Researcher: The target is a bacterial sulfurtransferase of the TusA family: MDVKEDHLLDARGLKCPMPSVKTALALEQLESGGIVKVIIDDPVSRNDLPQWVKGNGHHVLGIEEKDDCVEVYVKKGGG

The starting design is an antibody Fv: VH: DVKLVESGGGLVKPGGSLKLSCAASGFIVIKAYMSWVRQTPEKRLEWVAIILNGANIAYYSDSVKGRFTISRDNAKNTLYLQMSSLKSEDTAMYYCTRAGPSLSMGGAAAYWGQGTSVTVSS VL: DIQMTQSPASLSASVGETVTITCRASGNVDGYLAWYQQKQGKSPQLLVYNANNLNDGVPSRFSGSGSGTQYSLKINSLQPEDFGSYYCQHLRGAPFTFGGGTKLEIK

Predicted starting complex, target first:
């Protein structure tokens, strides 16, 4: 992805639901439209984090697969 | 003034079902991380289930997975625990809990109801 | 799954004494640890979150410490209202397991 994040959240080693909890905290520090890049390696969170993001009025801009992790780009919704 | 009030407990035979309710006031249930925690007759605390804010994403302890369902009714501001295939090991006081008002508190249960008693016995 | 081993299971102490309760995790919980107090006939109450932060209204004679797999709750200068049961819980991820509890009794 050619998206520049405003904040990098390294959530590797965290199990569900903690990547969602940490993403929520990171988004609270940003203005609407701000971008968090979230790095996760928990297989359950790979499926759950995008769903949580959308359910809370935010946007998934993209997901990049890496060898040992997944990078999820989250844009803070209006609110 | 956060308040959680559990109800729906009782005596049930093995294999039976119960639905527990937790009426919430002072906050909006869908905006909070809500959990059920139970306390056995031996006074052990056991986490049962959690439902995430803003989404219908839930996680369960292995001992109840497939038998219990956590849910909420946003119009009634109420959390539920549907229990089925009950076993004697499910006998406990069931507490409704909410995480602290700031997510920076790490999900710790800052608010507890008074509990509702479930007895599973022949 | 991470298991929490809490010790001691029971403890007798006098008012004015200082006591320490410990929890050992079977894997790193990275400071995601809470302590609860339960008085006879009451619901548990949150004392400490994130290993070392006191919840609002908790007296400063309580303190939490630790990192990694080893955590402690210290109660300085015990008061009559401090007797009861204490539980740790990790919050690193589901399942959010509790320690087995410590019953603190008056000597």
């Amino acid at each position: 992805m050619d998206v520049k994040e405003d904040h990098l959240l390294d959530a590797r080693g965290l199990k569900c639901p903690m990547p969602s909890v940490k993403t929520a905290l990171a988004l609270e520090q940003l203005e609407s439209g701000g971008i968090v890049k979230v790095i996760i390696d928990d297989p359950v969170s790979r499926n759950d984090l995008p769903q949580w993001v959308k359910g809370n009025g935010h946007h998934v801009l993209g997901i990049e697969e890496k060898d040992d992790c997944v990078e999820v780009y989250v844009k803070k919704g209006g609110g | 003034d956060v308040k959680l009030v559990e109800s729906g407990g009782g005596l049930v035979k093995p294999g039976g079902s119960l639905k527990l309710s937790c009426a919430a006031s002072g906050f909006i249930v869908i905006k909070a991380y809500m959990s059920w925690v139970r306390q056995t007759p031996e006074k052990r605390l056991e986490w049962v289930a959690i439902i995430l804010n803003g989404a219908n994403i839930a996680y369960y302890s292995d001992s109840v997975k497939g038998r219990f369902t956590i849910s909420r009714d946003n119009a009634k501001n109420t959390l539920y625990l549907q229990m089925s295939s009950l076993k004697s090991e499910d006998t406990a006081m069931y507490y409704c809990t909410r995480a602290g008002p700031s997510l920076s508190m790490g999900g710790a249960a800052a608010y507890w109801g008074q509990g509702t008693s479930v007895t599973v016995s022949s | 799954d991470i298991q929490m081993t809490q010790s001691p299971a029971s403890l007798s102490a006098s008012v004015g004494e200082t006591v320490t309760i410990t929890c050992r995790a079977s894997g790193n919980v990275d400071g995601y640890l809470a302590w609860y107090q339960q008085k006879q006939g009451k619901s548990p109450q949150l004392l400490v979150y994130n290993a070392n932060n006191l919840n609002d209204g908790v007296p400063s004679r309580f303190s939490g410490s630790g990192s990694g797999t080893q955590y402690s709750l210290k109660i300085n200068s015990l008061q009559p209202e401090d007797f009861g049961s204490y539980y740790c819980q990790h919050l690193r991820g589901a399942p959010f397991t509790f320690g087995g509890g410590t019953k603190l009794e008056i000597k």

Where do they meet?

Modeller: The site comprises a target loop from Leu14 to Pro17, a helical stretch from Met18 to Glu28, and another from Val44 to Asn56. All structures and binding changes here are computed by a model, not measured. Antibody residues are marked HC for heavy chain or LC for light chain, numbered sequentially along each; unmarked residues are the target's. Each step is compared with the working design, the best so far.

Researcher: The first step is HC Y59A + LC G93Y. HC Tyr59, in CDR-H2, rests against Cys16 and Pro17 and hydrogen bonds to Asp48. LC Gly93, in CDR-L3, grazes Lys15, Cys16 and Met18. Is the pair predicted to be harmful or helpful?

Modeller: Very harmful, apparently, so the starting design stays. The model cannot settle on a binding arrangement, leaving no new contacts to read. Losing the tyrosine's ring and hydroxyl is a plausible cause, but the bulk added to the light chain could contribute.

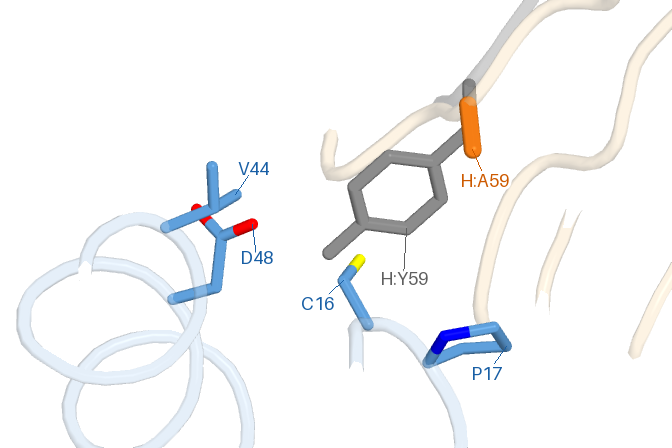
HC Y59A near target Cys16, Pro17, Val44 and Asp48, with the old side chain gray, the new one orange and target residues blue. Dashes in these pictures mark polar contacts in a single prediction; some don't hold up in repeat predictions, and the text doesn't count them.

Researcher: Next is HC I30N + LC Y32E. HC Ile30, in CDR-H1, has no lasting target contact. LC Tyr32, in CDR-L1, lies against Met18 and hydrogen bonds to Lys22. Does this leave predicted binding intact?

Modeller: Yes, and it improves it, so both mutations enter the working design. LC Glu32 forms a salt bridge with Lys22, LC Phe96 picks up Met18, and HC Asn30 stays clear of the target. Pairing opposite charges is the likeliest benefit, though this step cannot separate the mutations.

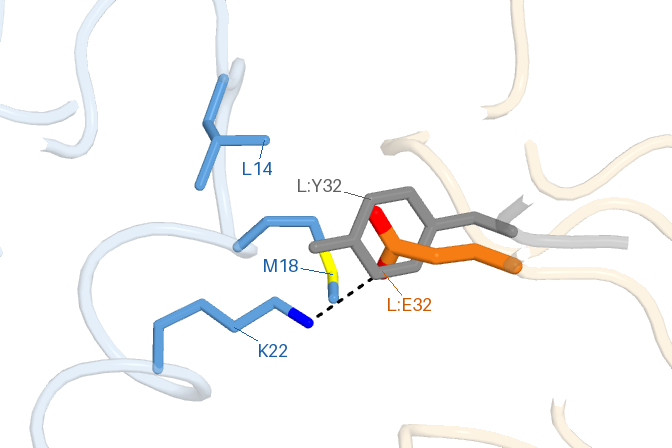
LC Y32E with target Leu14, Met18 and Lys22.

Researcher: HC Ile57, in CDR-H2, sits against Asp48, Gln51 and Trp52. I'm curious whether HC I57V leaves the target bound more firmly in the model.

Modeller: No, less firmly, and we keep isoleucine. Valine still meets Asp48 and Gln51 but loses Trp52. Being a carbon shorter, it probably cannot reach the tryptophan's nonpolar ring.

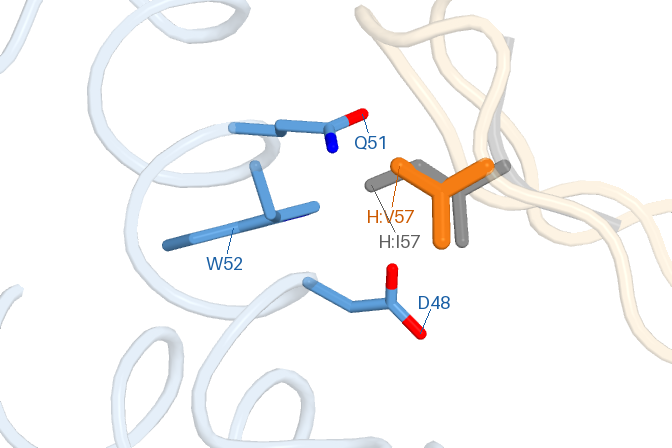
HC I57V with target Asp48, Gln51 and Trp52.

Researcher: LC Leu91, in CDR-L3, only brushes Met18. Is LC L91I harmful or helpful?

Modeller: Neither, according to the prediction, so leucine stays. Isoleucine brushes Met18 just as lightly, while LC Phe96 loses its contact with that methionine. Exchanging similar nonpolar side chains with so little target contact seems to matter little.

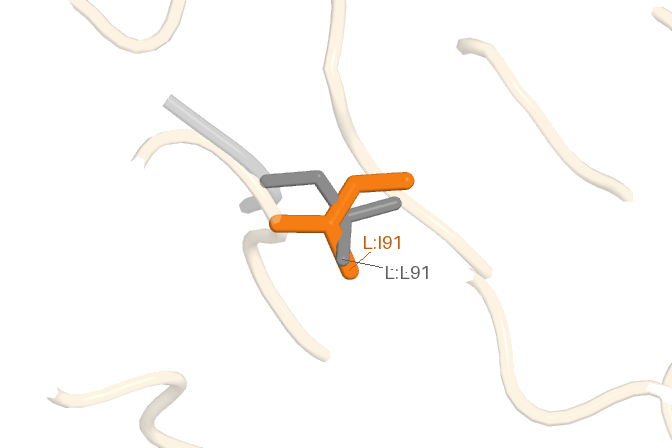
LC L91I, with no target residue close enough to be drawn.

Researcher: HC Asn53, in CDR-H2, hydrogen bonds to Trp52 and Asn56, through backbone as well as side chain. Does HC N53R leave binding intact?

Modeller: Yes, predicted binding is essentially untouched, and the working design keeps asparagine. Arginine preserves the backbone hydrogen bonds, gives up the side-chain ones and reaches Glu28 for a salt bridge. Gain and loss may cancel, so a new charge pair need not be an advance.

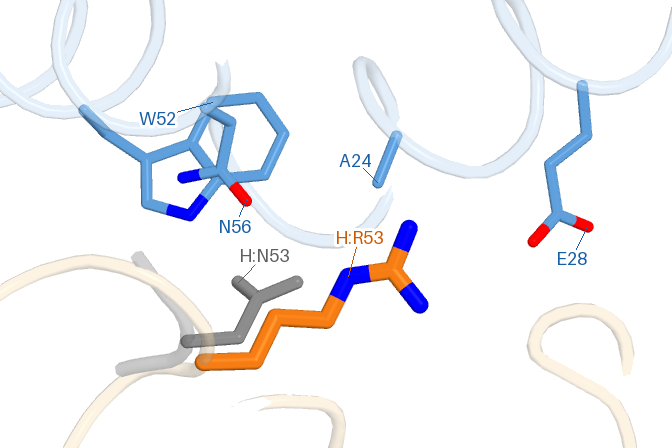
HC N53R with target Ala24, Glu28, Trp52 and Asn56.

Researcher: HC Leu103, in CDR-H3, lies along Ala24, Leu25 and Glu28. Would you expect HC L103I to hold the target more firmly?

Modeller: No, about as firmly in the model, so it is not adopted. Isoleucine covers the same residues. This helix surface appears indifferent to where the side chain branches.

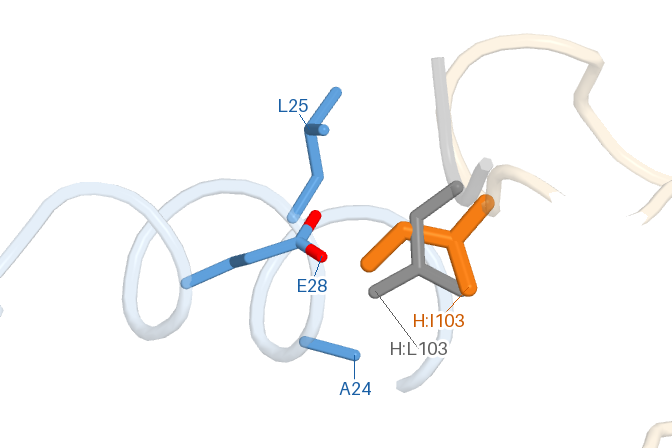
HC L103I with target Ala24, Leu25 and Glu28.

Researcher: HC L103V puts a shorter side chain in place of that same leucine. Harmful or helpful?

Modeller: Neither, by the prediction, and leucine remains. Valine still reaches Ala24, Leu25 and Glu28. That may explain why shortening is tolerated here, whereas at HC position 57 it costs a contact.

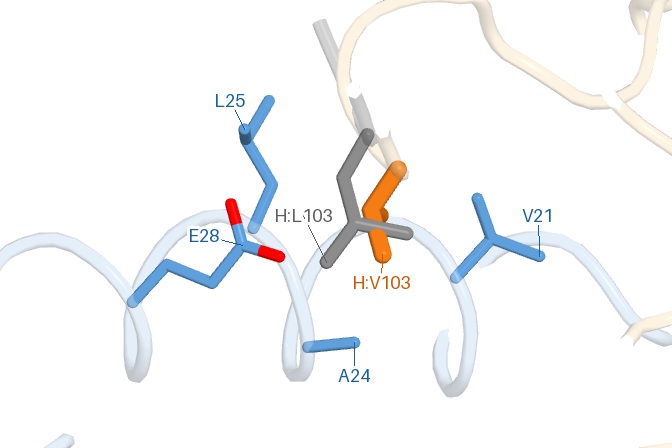
HC L103V with target Val21, Ala24, Leu25 and Glu28.

Researcher: Now HC Y33F + LC A94S. HC Tyr33, in CDR-H1, leans on Val21, and LC Ala94, in CDR-L3, makes a backbone-to-backbone hydrogen bond with Cys16. Does binding survive?

Modeller: Yes, and it is predicted to improve, so both are carried forward. HC Phe33 keeps Val21, while LC Ser94 keeps the backbone bond and now also nestles against Cys16. Removing a hydroxyl beside a nonpolar valine could help, as could the closer fit at the loop; neither can be credited alone.

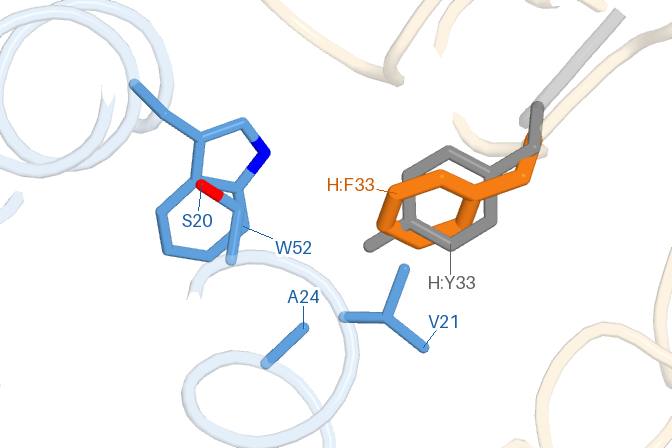
HC Y33F with target Ser20, Val21, Ala24 and Trp52.

Researcher: With HC Phe33 now against Val21, I'd appreciate your view on whether HC F33H gives a firmer hold.

Modeller: No, the predicted hold is weaker, and phenylalanine stays. Histidine still touches Val21, and HC Ala55 even gains Trp52, so the contacts alone don't explain it. A smaller, more polar ring is probably a poorer match for this nonpolar spot.

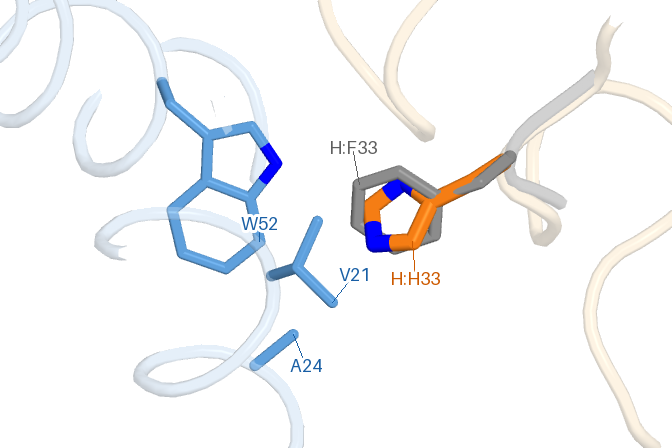
HC F33H with target Val21, Ala24 and Trp52.

Researcher: Take HC A55V + LC G93F. HC Ala55, in CDR-H2, hardly reaches Trp52, and LC Gly93 still skims Lys15, Cys16 and Met18. Is this harmful or helpful?

Modeller: Neither, as modelled, so the working design is unchanged. HC Val55 meets Trp52 and Gly55, LC Phe93 lies against Lys15, and LC Ser94 adds a hydrogen bond to the Cys16 backbone. But HC Leu52 loses Pro17, HC Ile57 loses Trp52 and LC Arg92 loses Leu14. The added bulk seems to redistribute contacts without net benefit.

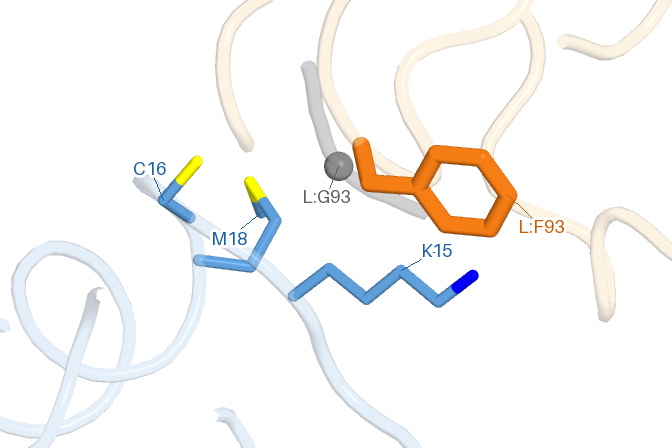
LC G93F with target Lys15, Cys16 and Met18.

Researcher: What about LC G93K alone, replacing that lightly touching glycine? Does it leave binding intact?

Modeller: No, it impairs predicted binding, and glycine is retained. The lysine lies against Lys15, while LC Arg92 loses Leu14 and LC Phe96 loses Met18. Since phenylalanine is tolerated here alongside HC A55V, positive charge next to Lys15 is a likelier culprit than size alone.

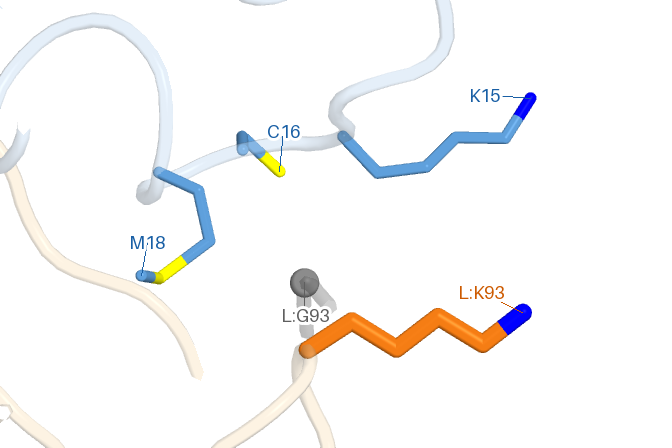
LC G93K with target Lys15, Cys16 and Met18.

Researcher: HC Gly107, in CDR-H3, makes no consistent contact with the target. I'm curious whether HC G107L binds it more firmly.

Modeller: Yes, far more firmly in the prediction, and it joins the working design. Leucine settles against Val21, which HC Phe33 also touches. It probably fills space that glycine leaves empty and shields nonpolar surface from water. The gain comes despite LC Arg92 losing Leu14 and LC Phe96 losing Met18, and it belongs to this single mutation.

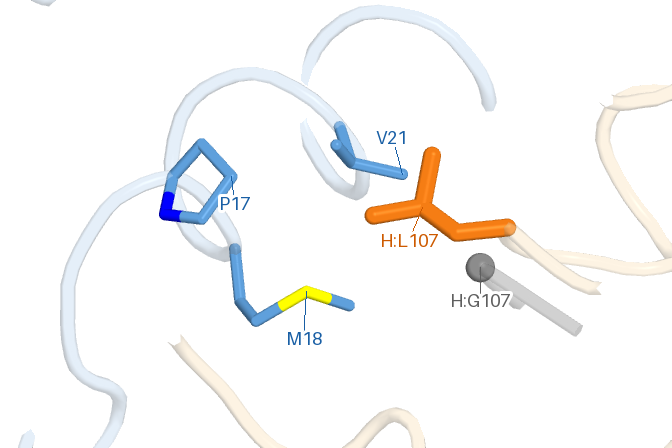
HC G107L with target Pro17, Met18 and Val21.

Researcher: Then HC G54N + HC L103W. HC Gly54, in CDR-H2, has only glancing contact with Gly55 and Asn56, and HC Leu103 covers Ala24, Leu25 and Glu28. Harmful or helpful?

Modeller: Predicted to be very harmful, so both are dropped. HC Asn54 touches and hydrogen bonds to Asn56, HC Phe33 gains Pro17 and HC Ala55 gains Trp52. However, HC Trp103 keeps only Ala24 and Leu25, and HC Asn53 loses its backbone bond to Trp52. Tryptophan may be too large where smaller aliphatic residues fit, or replacing glycine may distort CDR-H2.

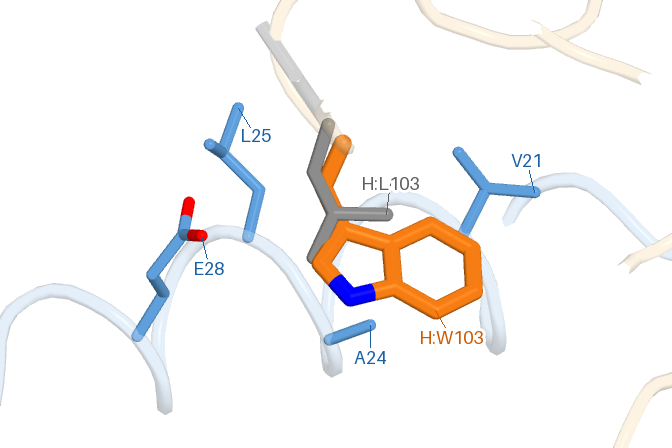
HC L103W with target Val21, Ala24, Leu25 and Glu28.

Researcher: In HC F33Y + LC E32D, the outgoing phenylalanine touches Val21 and the glutamate pairs with Lys22. Is binding left intact?

Modeller: No, the model has it weakening, so neither is kept. HC Tyr33 still meets Val21, but LC Asp32 has no stable target contact. Aspartate has the same charge but is a methylene shorter, probably too short to reach Lys22. The restored hydroxyl may cost something too.

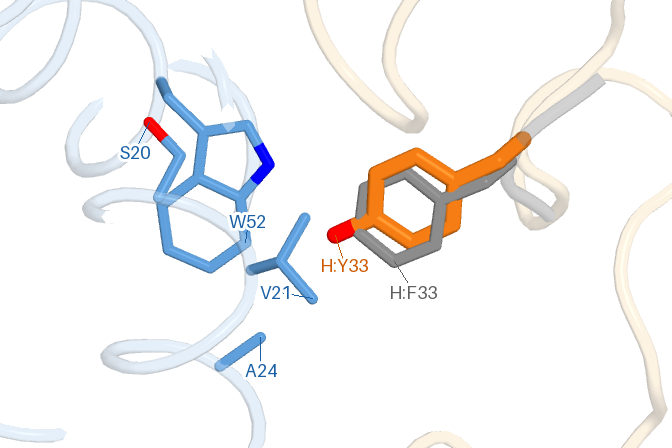
HC F33Y with target Ser20, Val21, Ala24 and Trp52.

Researcher: Consider HC L52G + HC N53S. HC Leu52, in CDR-H2, contacts Pro17 and Trp52, while HC Asn53 hydrogen bonds to Trp52 and, through backbone, Asn56. Would the target be held more firmly?

Modeller: No, far less firmly by prediction, and the working design stands. HC Gly52 loses touch with the target, whereas HC Ser53 hydrogen bonds to both Trp52 and Asn56. HC Leu103 shifts from Ala24 and Glu28 toward Val21, and HC Leu107 gains Met18. With the polar links preserved, the space left by leucine is the likelier cause, though it is not isolated.

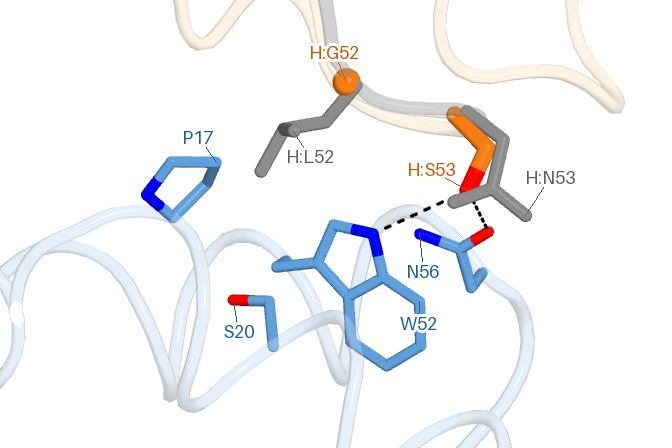
HC L52G + HC N53S with target Pro17, Ser20, Trp52 and Asn56.

Researcher: Which design is best overall?

Modeller: The one carrying HC I30N + HC Y33F + HC G107L + LC Y32E + LC A94S. Its predicted binding is far better than the start's, with a confidently modelled interface.

Its sequence is: VH: DVKLVESGGGLVKPGGSLKLSCAASGFIVNKAFMSWVRQTPEKRLEWVAIILNGANIAYYSDSVKGRFTISRDNAKNTLYLQMSSLKSEDTAMYYCTRAGPSLSMGLAAAYWGQGTSVTVSS VL: DIQMTQSPASLSASVGETVTITCRASGNVDGELAWYQQKQGKSPQLLVYNANNLNDGVPSRFSGSGSGTQYSLKINSLQPEDFGSYYCQHLRGSPFTFGGGTKLEIK

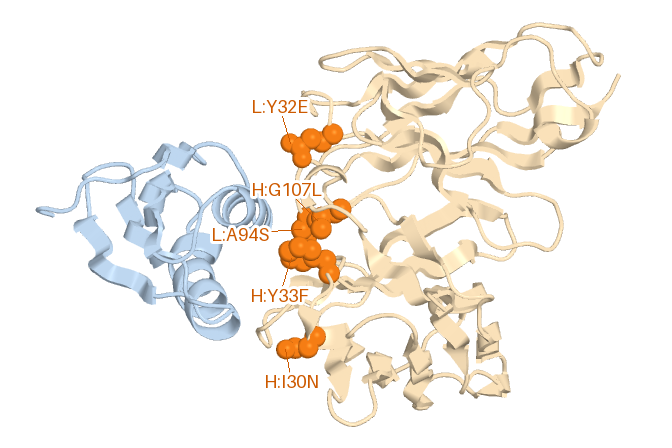
The whole final complex, target pale blue and binder pale orange, with side chains that differ from the start as orange spheres.

Researcher: So what does this target want from a binder?

Modeller: The predictions favor nonpolar cover for Val21, most clearly from HC Leu107, with HC Phe33 alongside. Around Pro17 and Trp52, they favor keeping HC Leu52, the full reach of HC Ile57, and HC Tyr59, which also hydrogen bonds to Asp48; LC Phe96 adds cover for Pro17. HC position 103 accepts leucine, isoleucine or valine against Ala24, Leu25 and Glu28.

The favored polar links are a glutamate at LC position 32, long enough to meet Lys22, and backbone hydrogen bonds from HC Asn53 to Trp52 and Asn56 and from LC Ser94 to Cys16.

They disfavor histidine at HC position 33, valine at HC position 57 and lysine beside Lys15. On the less certain evidence of paired mutations, they also argue against stripping HC Leu52 or HC Tyr59, shortening LC Glu32, or adding bulk at HC positions 54 and 103 together.